User: The target is the type-2 ice-structuring protein of Hemitripterus americanus.

Target sequence: QRAPPNCPAGWQPLGDRCIYYETTAMTWALAETNCMKLGGHLASIHSQEEHSFIQTLNAGVVWIGGSACLQAGAWTWSDGTPMNFRSWCSTKPDDVLAACCMQMTAAADQCWDDLPCPASHKSVCAMTF

Starting nanobody, numbered sequentially like the target: EVQLVESGGGLVQPGGSLTLSCAASGSFSSRLNFAWYRQAPGKKRELVAGINVAGIIAYMDSVKGRFTISRDNAKNSVYLQMNSLRAEDTAVYYCAARELKGGGRDKTYWGQGTLVTVSS

Predicted structure:
């Protein structure tokens, strides 16, 4: 088991990753570019434990790293990790092409929804080395 | 495509110092995360130090305080200053660069390695 990195101020350790809550609202594409400038990507989520940890950083709607804009129904993480965990809200995704970006909702469990990518929301970045 | 060229390895006495250098070519992106890895005979390759595009640094515990990673973005280069070298630091050191492209298209590039030998 690999020790987590020493995360910088403002970043929180989660497993072998550092997680950053970006409070500036922006479109999904700008949020991903912002995370890449910080050395990472919009966060991928691979377990309930990771999902619950990210919930502790925020209480509302946030962009996360999933998208299906290349092909409806084909959700992928921007960091290239496998889509091996899902926490969609009931009846989601509905796979409408205009709503191909993934967010955690403001619901109590912060389940996932597919939304139009130009919408402006806060976001969560994650990085590893 | 990114090509990485390491230099600076060699033979050094315990307690001595070396500076490893790694120059990246063929990339104009400022979104490279650099790392040094090492591999001793019969052991797995392990992360020694990393420095990402934002200047965020991590070290393995056994080298913290002795090794310093730095980068020069104008030259697309990364350096590892190794001080207070010990016999257990003997390994082939590899430079790695991860190009952040998003959309699941990140790619990691590796250098060919440079040998560091610390012998009494």

All structures and binding changes here come from a computational model that evaluates predicted interfaces, not from measurement.

What does L100→R in the binder's CDR3 do?

Model: Predicted binding is greatly reduced. L100 rests against target M36 and G39, whereas with arginine the model cannot place the binder reliably. A long, charged side chain probably suits this nonpolar contact poorly. The starting design remains the template.

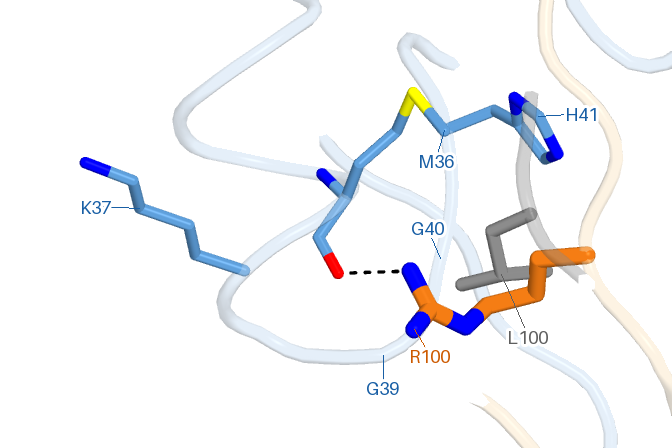
L100→R beside target M36, G39 and H41, with the old side chain gray, the new one orange and target residues blue. The close-ups each come from a single predicted structure, whose polar contacts are dashed; only those that persist from model to model count as bonds in the text.

User: What about I57→E in CDR2?

Model: This design is expected to be a weaker binder and is set aside. I57 only grazes target N6 and F129, and glutamate finds no lasting partner. Binder N52 also loses contact with target G39, so the effect may be indirect.

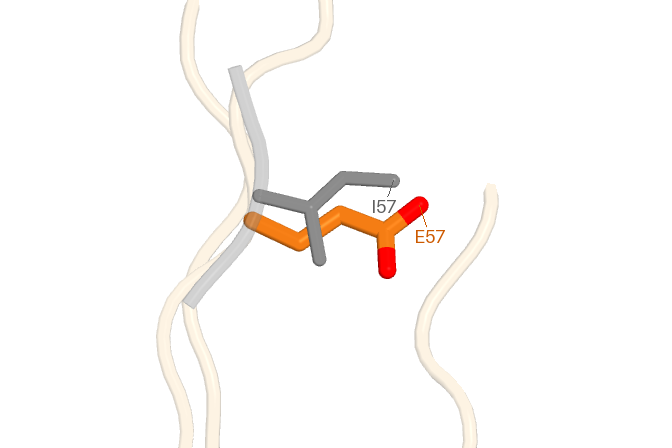
I57→E, with no target residue near enough to draw.

User: How does D106→Q in CDR3 fare?

Model: It is far less likely to bind, by the model. D106 hydrogen-bonds to target H41, and the glutamine design has no dependable binding geometry. The histidine may prefer a short, negatively charged partner to a longer, neutral one. D106 stays.

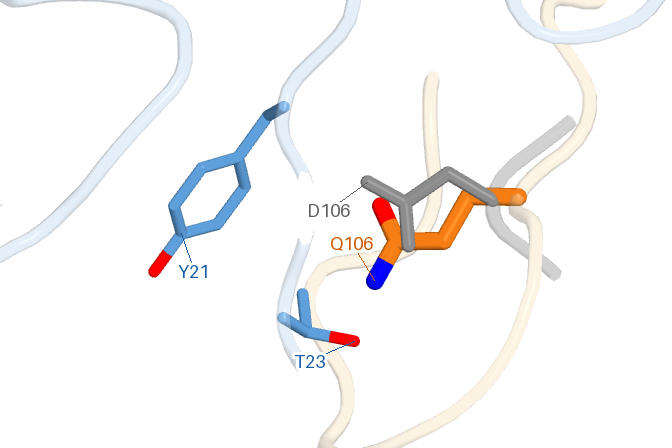
D106→Q near target Y21 and T23, with the old binder laid onto the new pose.

User: And R31→L/A54→Y, across CDR1 and CDR2?

Model: Predicted binding is sharply reduced, so neither is kept. In the template, R31 touches target M36 and A54 touches target L38, but the new complex is too uncertain to read. Tyrosine may be too bulky, though either substitution could be responsible.

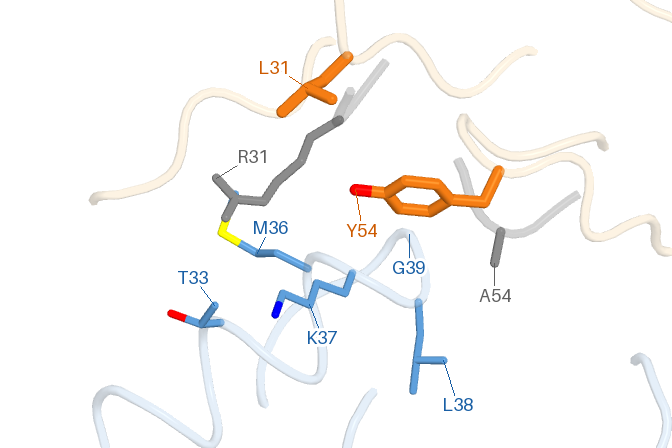
R31→L/A54→Y near target M36, K37 and L38.

User: What happens with V53→Q/I56→L in CDR2?

Model: Predicted binding is slightly improved, and this becomes the template. V53 only skims target residues 36 to 39, while glutamine's amide reaches the backbone of target M36 for a hydrogen bond. L56 meets the same hydrophobic target patch as isoleucine: P8, W11 and M127.

Elsewhere, binder A35 gains contact with target F129, and binder Y59 and D61 bond to target N6. Binder R31 and R98 lose their links to target M36 and D79, respectively. This pair alone cannot show which substitution helps.

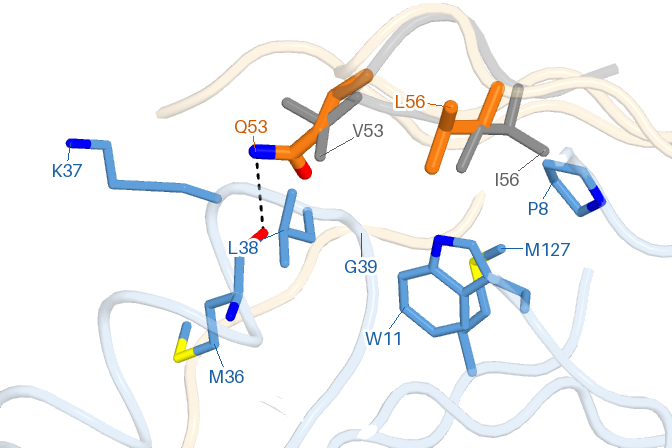
V53→Q/I56→L with target P8, W11, M36 and M127.

User: What does L100→R/K101→L do in CDR3?

Model: The result is expected to be a much weaker binder, and the template stands. R100 hydrogen-bonds to the backbone of target G39 and T128 but gives up leucine's packing against target M36 and G40. Binder position 101 hardly reaches the target either way. As with arginine alone, losing the nonpolar fit at 100 is the likely cost.

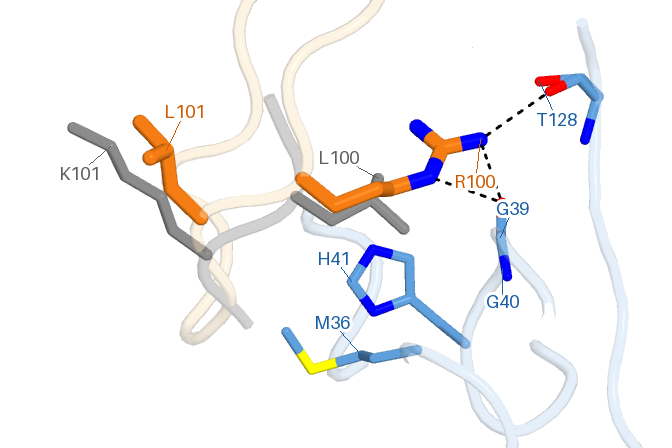
L100→R/K101→L with target M36, G39, G40 and T128.

User: And R98→H/D106→Y in the same loop?

Model: Predicted binding is greatly reduced, and both are dropped. In the template, R98 hydrogen-bonds to the backbone and side chain of target T128, and D106 bonds to target H41. With both replaced, the model finds no reliable arrangement. The two rings probably cannot reproduce those polar links, though their separate effects are unknown.

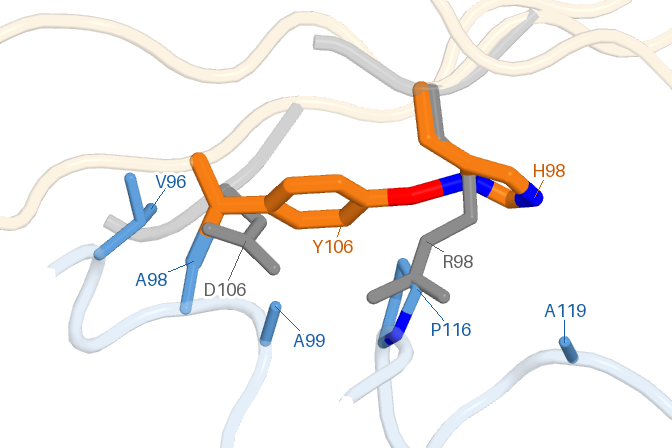
R98→H/D106→Y near target V96, A98 and P116, with the old binder laid onto the new pose.

User: How about N52→T in CDR2?

Model: This design is more likely to bind, by the model, and becomes the template. Threonine keeps the hydrogen bond to the backbone of target L38 and the contacts with target G39 and F129, while adding target M127. Its hydroxyl and methyl groups plausibly suit a spot where polar backbone borders hydrophobic side chains.

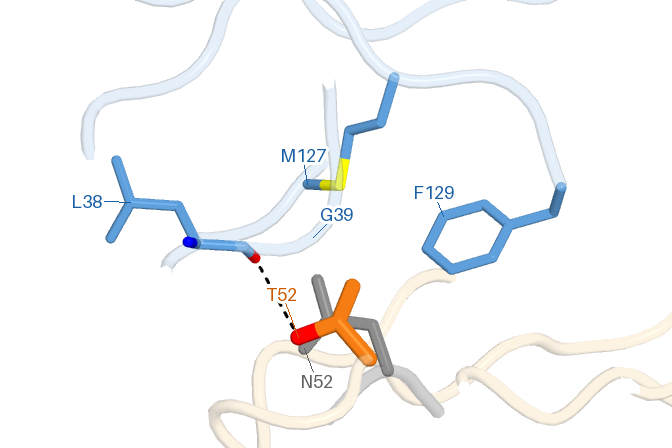
N52→T with target L38, G39, M127 and F129.

User: What comes of F34→W/T52→Y/A58→V, across CDR1 and CDR2?

Model: A much weaker binder is expected, so none is carried forward. Y52 still touches target M127 and F129 but loses target G39 and the bond to L38. V58 adds target N6 and P8 to its contact with F129, while position 34 stays marginal. Binder Y37 and Y59 lose hydrogen bonds, and L56 leaves target W11. The added bulk may push the surfaces out of register, but no single substitution can be blamed.

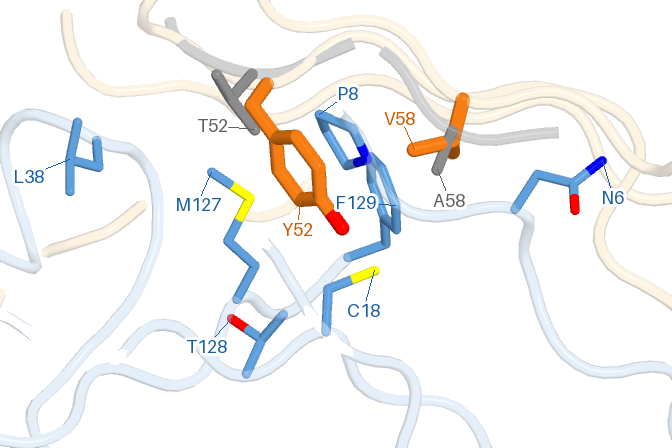
T52→Y/A58→V with target N6, P8, L38, M127 and F129.

User: What does L56→I do on its own?

Model: Predicted binding is reduced, and leucine stays. Both isomers touch target P8, W11, L38 and M127. With isoleucine, however, binder T52 and A54 lose their links to target L38, and binder L100 loses target M36. Branching closer to the backbone may alter how CDR2 settles onto the patch.

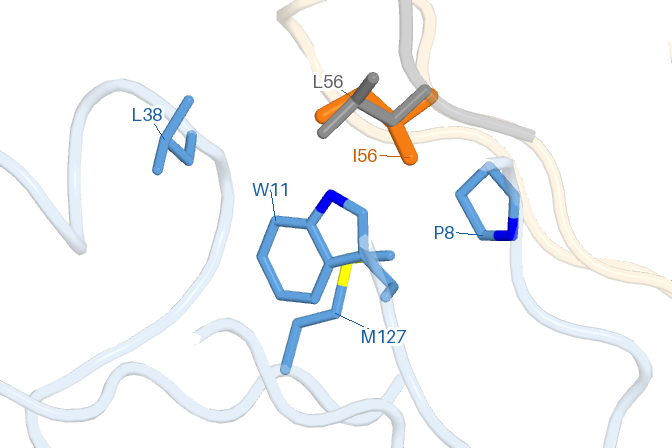
L56→I with target P8, W11, L38 and M127.

User: And T52→N/L56→I together?

Model: By the model, this design is far less likely to bind, so the template holds. N52 bonds to the backbone of target L38 but lacks threonine's contacts with target M127 and F129, and I56 retains only target P8. Binder Y59 and D61 also lose their bonds to target N6. The drop exceeds that of L56→I alone, suggesting both positions contribute.

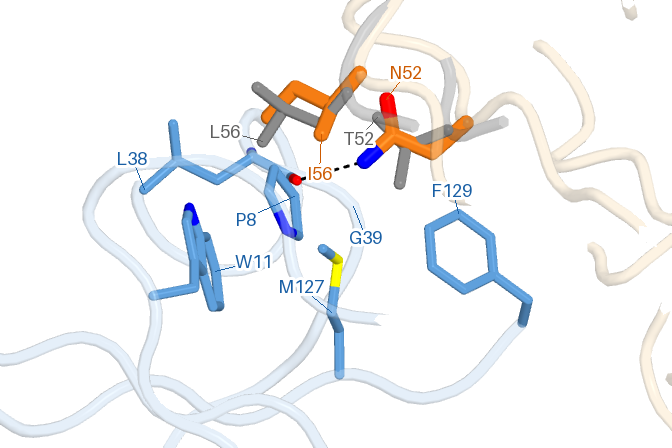
T52→N/L56→I with target P8, W11, L38, M127 and F129.

User: How does A54→V in CDR2 fare?

Model: Predicted binding is essentially unchanged, and alanine is retained. Valine leans on target L38 just as alanine does, so a little extra bulk seems tolerated. Binder K64 gains target P4 and P5, while binder T52 loses its hydrogen bond to target L38.

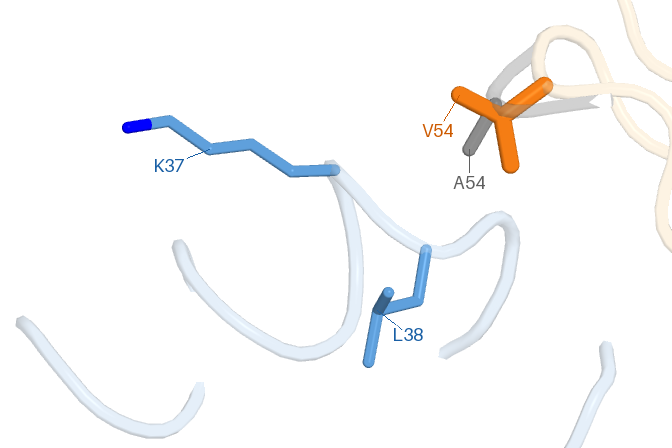
A54→V with target K37 and L38.

User: What about F34→M/I57→T/Y59→L?

Model: This is expected to be a slightly stronger binder, and it becomes the template. Binder positions 34 and 57 only brush the target before and after. L59 keeps the backbone-to-backbone hydrogen bond with target N6, which needs no particular side chain. Binder T52 and A54 lose their links to target L38, so the contacts do not explain the small gain.

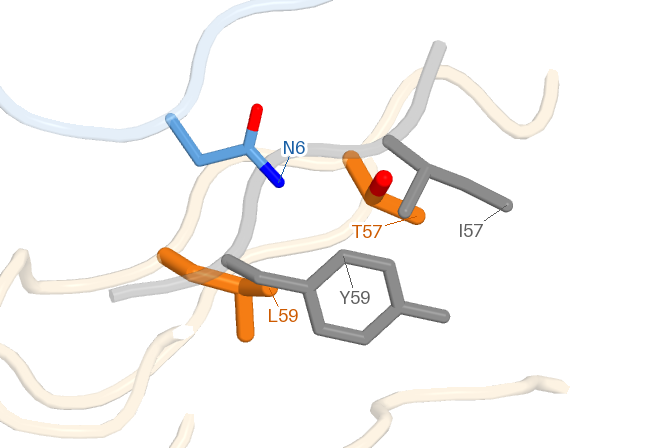
I57→T/Y59→L with target N6.

User: What does L56→I do on this template?

Model: The design is less likely to bind, by the model, and L56 is kept. Leucine spans target P8, W11 and M127, whereas isoleucine reaches only P8. Binder L100 also loses target H41. Since the isomers are equal in size, shape again appears to matter.

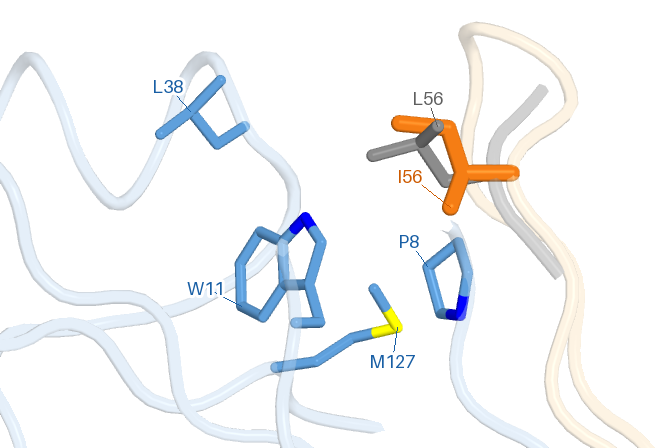
L56→I beside target P8, W11, L38 and M127.

User: And L59→Y?

Model: Predicted binding stays about the same, as does the template's leucine. Tyrosine preserves the backbone bond to target N6 and adds packing there, while a few contacts slip elsewhere, including binder L56 with target W11. This fits a position that works mainly through its backbone.

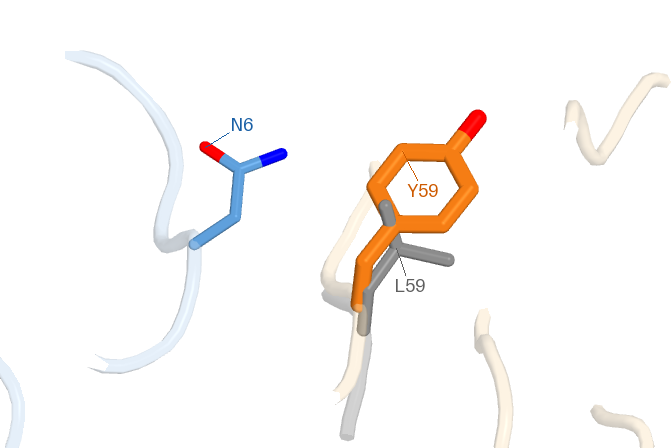
L59→Y with target N6.

User: What happens with T57→Y?

Model: It is about as likely to bind, by the model, and T57 remains. Both residues merely skim target N6, C7 and P8, so the ring gains little. Small shifts elsewhere may cancel: binder N33 gains target G39, for example, while binder L56 loses target M127.

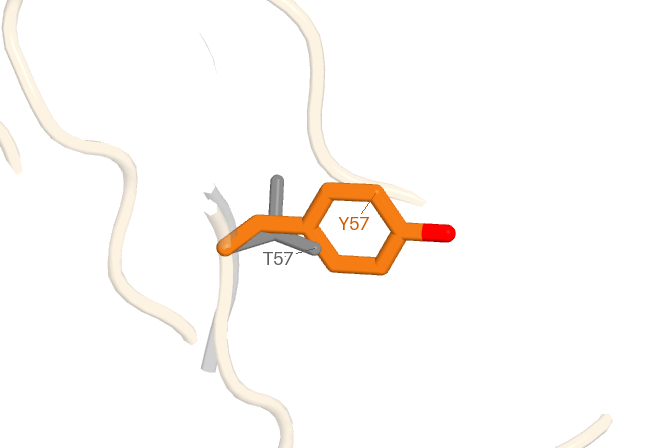
T57→Y, with no target residue close enough to show.

User: How about Q53→M/L56→M?

Model: Predicted binding is greatly reduced, and neither is adopted. Q53 has no stable partner in this template, and M53 touches target K37. M56 keeps target P8 and picks up L38 but abandons W11 and M127. Binder N33 and A35 also lose target F129. Flexible methionine may fill the hydrophobic patch less well than leucine, though the substitutions are not separated here.

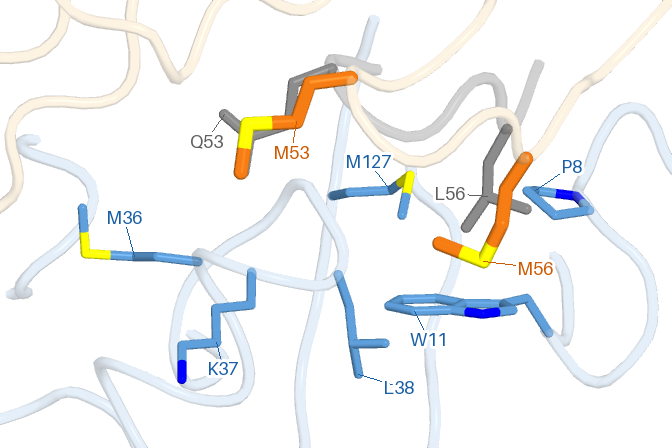
Q53→M/L56→M with target P8, W11, K37, L38 and M127.

User: And T52→N/Q53→V/Y59 in place of leucine, that is, L59→Y?

Model: This design is expected to be a weaker binder, so the template stands. N52 bonds to the backbone of target L38 but loses target G39, which V53 now touches. Y59 still bonds to target N6. Binder N33 and A35 lose target F129, and L56 loses target W11. Because L59→Y alone is neutral, the cost probably lies at 52 or 53.

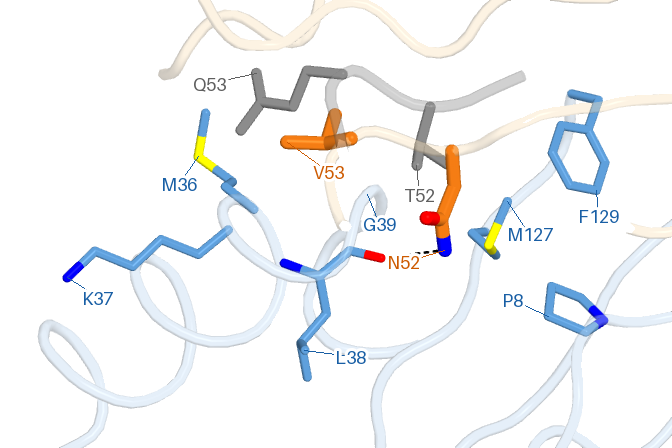
T52→N/Q53→V with target L38, G39, M127 and F129.

User: Which design is best overall, and what does this target want from a binder?

Model: The best carries F34→M/N52→T/V53→Q/I56→L/I57→T/Y59→L. It is expected to be a much stronger binder than the start, and its interface is confidently predicted.

Final sequence: EVQLVESGGGLVQPGGSLTLSCAASGSFSSRLNMAWYRQAPGKKRELVAGITQAGLTALMDSVKGRFTISRDNAKNSVYLQMNSLRAEDTAVYYCAARELKGGGRDKTYWGQGTLVTVSS

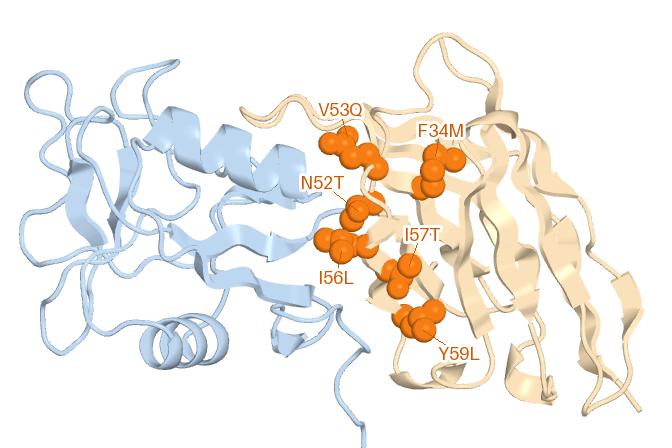
The whole final complex, with the target pale blue, the binder pale orange and side chains that differ from the start as orange spheres.

In CDR2, the predictions favor leucine at 56 against target P8, W11 and M127, and compact threonine at 52 against target G39, M127 and F129. In CDR3, they favor nonpolar leucine at 100, lying across target M36 and G39 to H41, and aspartate at 106, bonded to target H41. Binder N33, A35, Y37, L47 and R98 surround target F129, while the backbones of binder L59 and G104 bond to target N6 and S78.

The model tolerates valine at binder position 54 and tyrosine at 57 or 59. It disfavors arginine at 100, glutamine at 106, glutamate at 57 and isoleucine at 56. Combinations that put tyrosine at 52, 54 or 106, or methionine at both 53 and 56, are also predicted to bind much more weakly.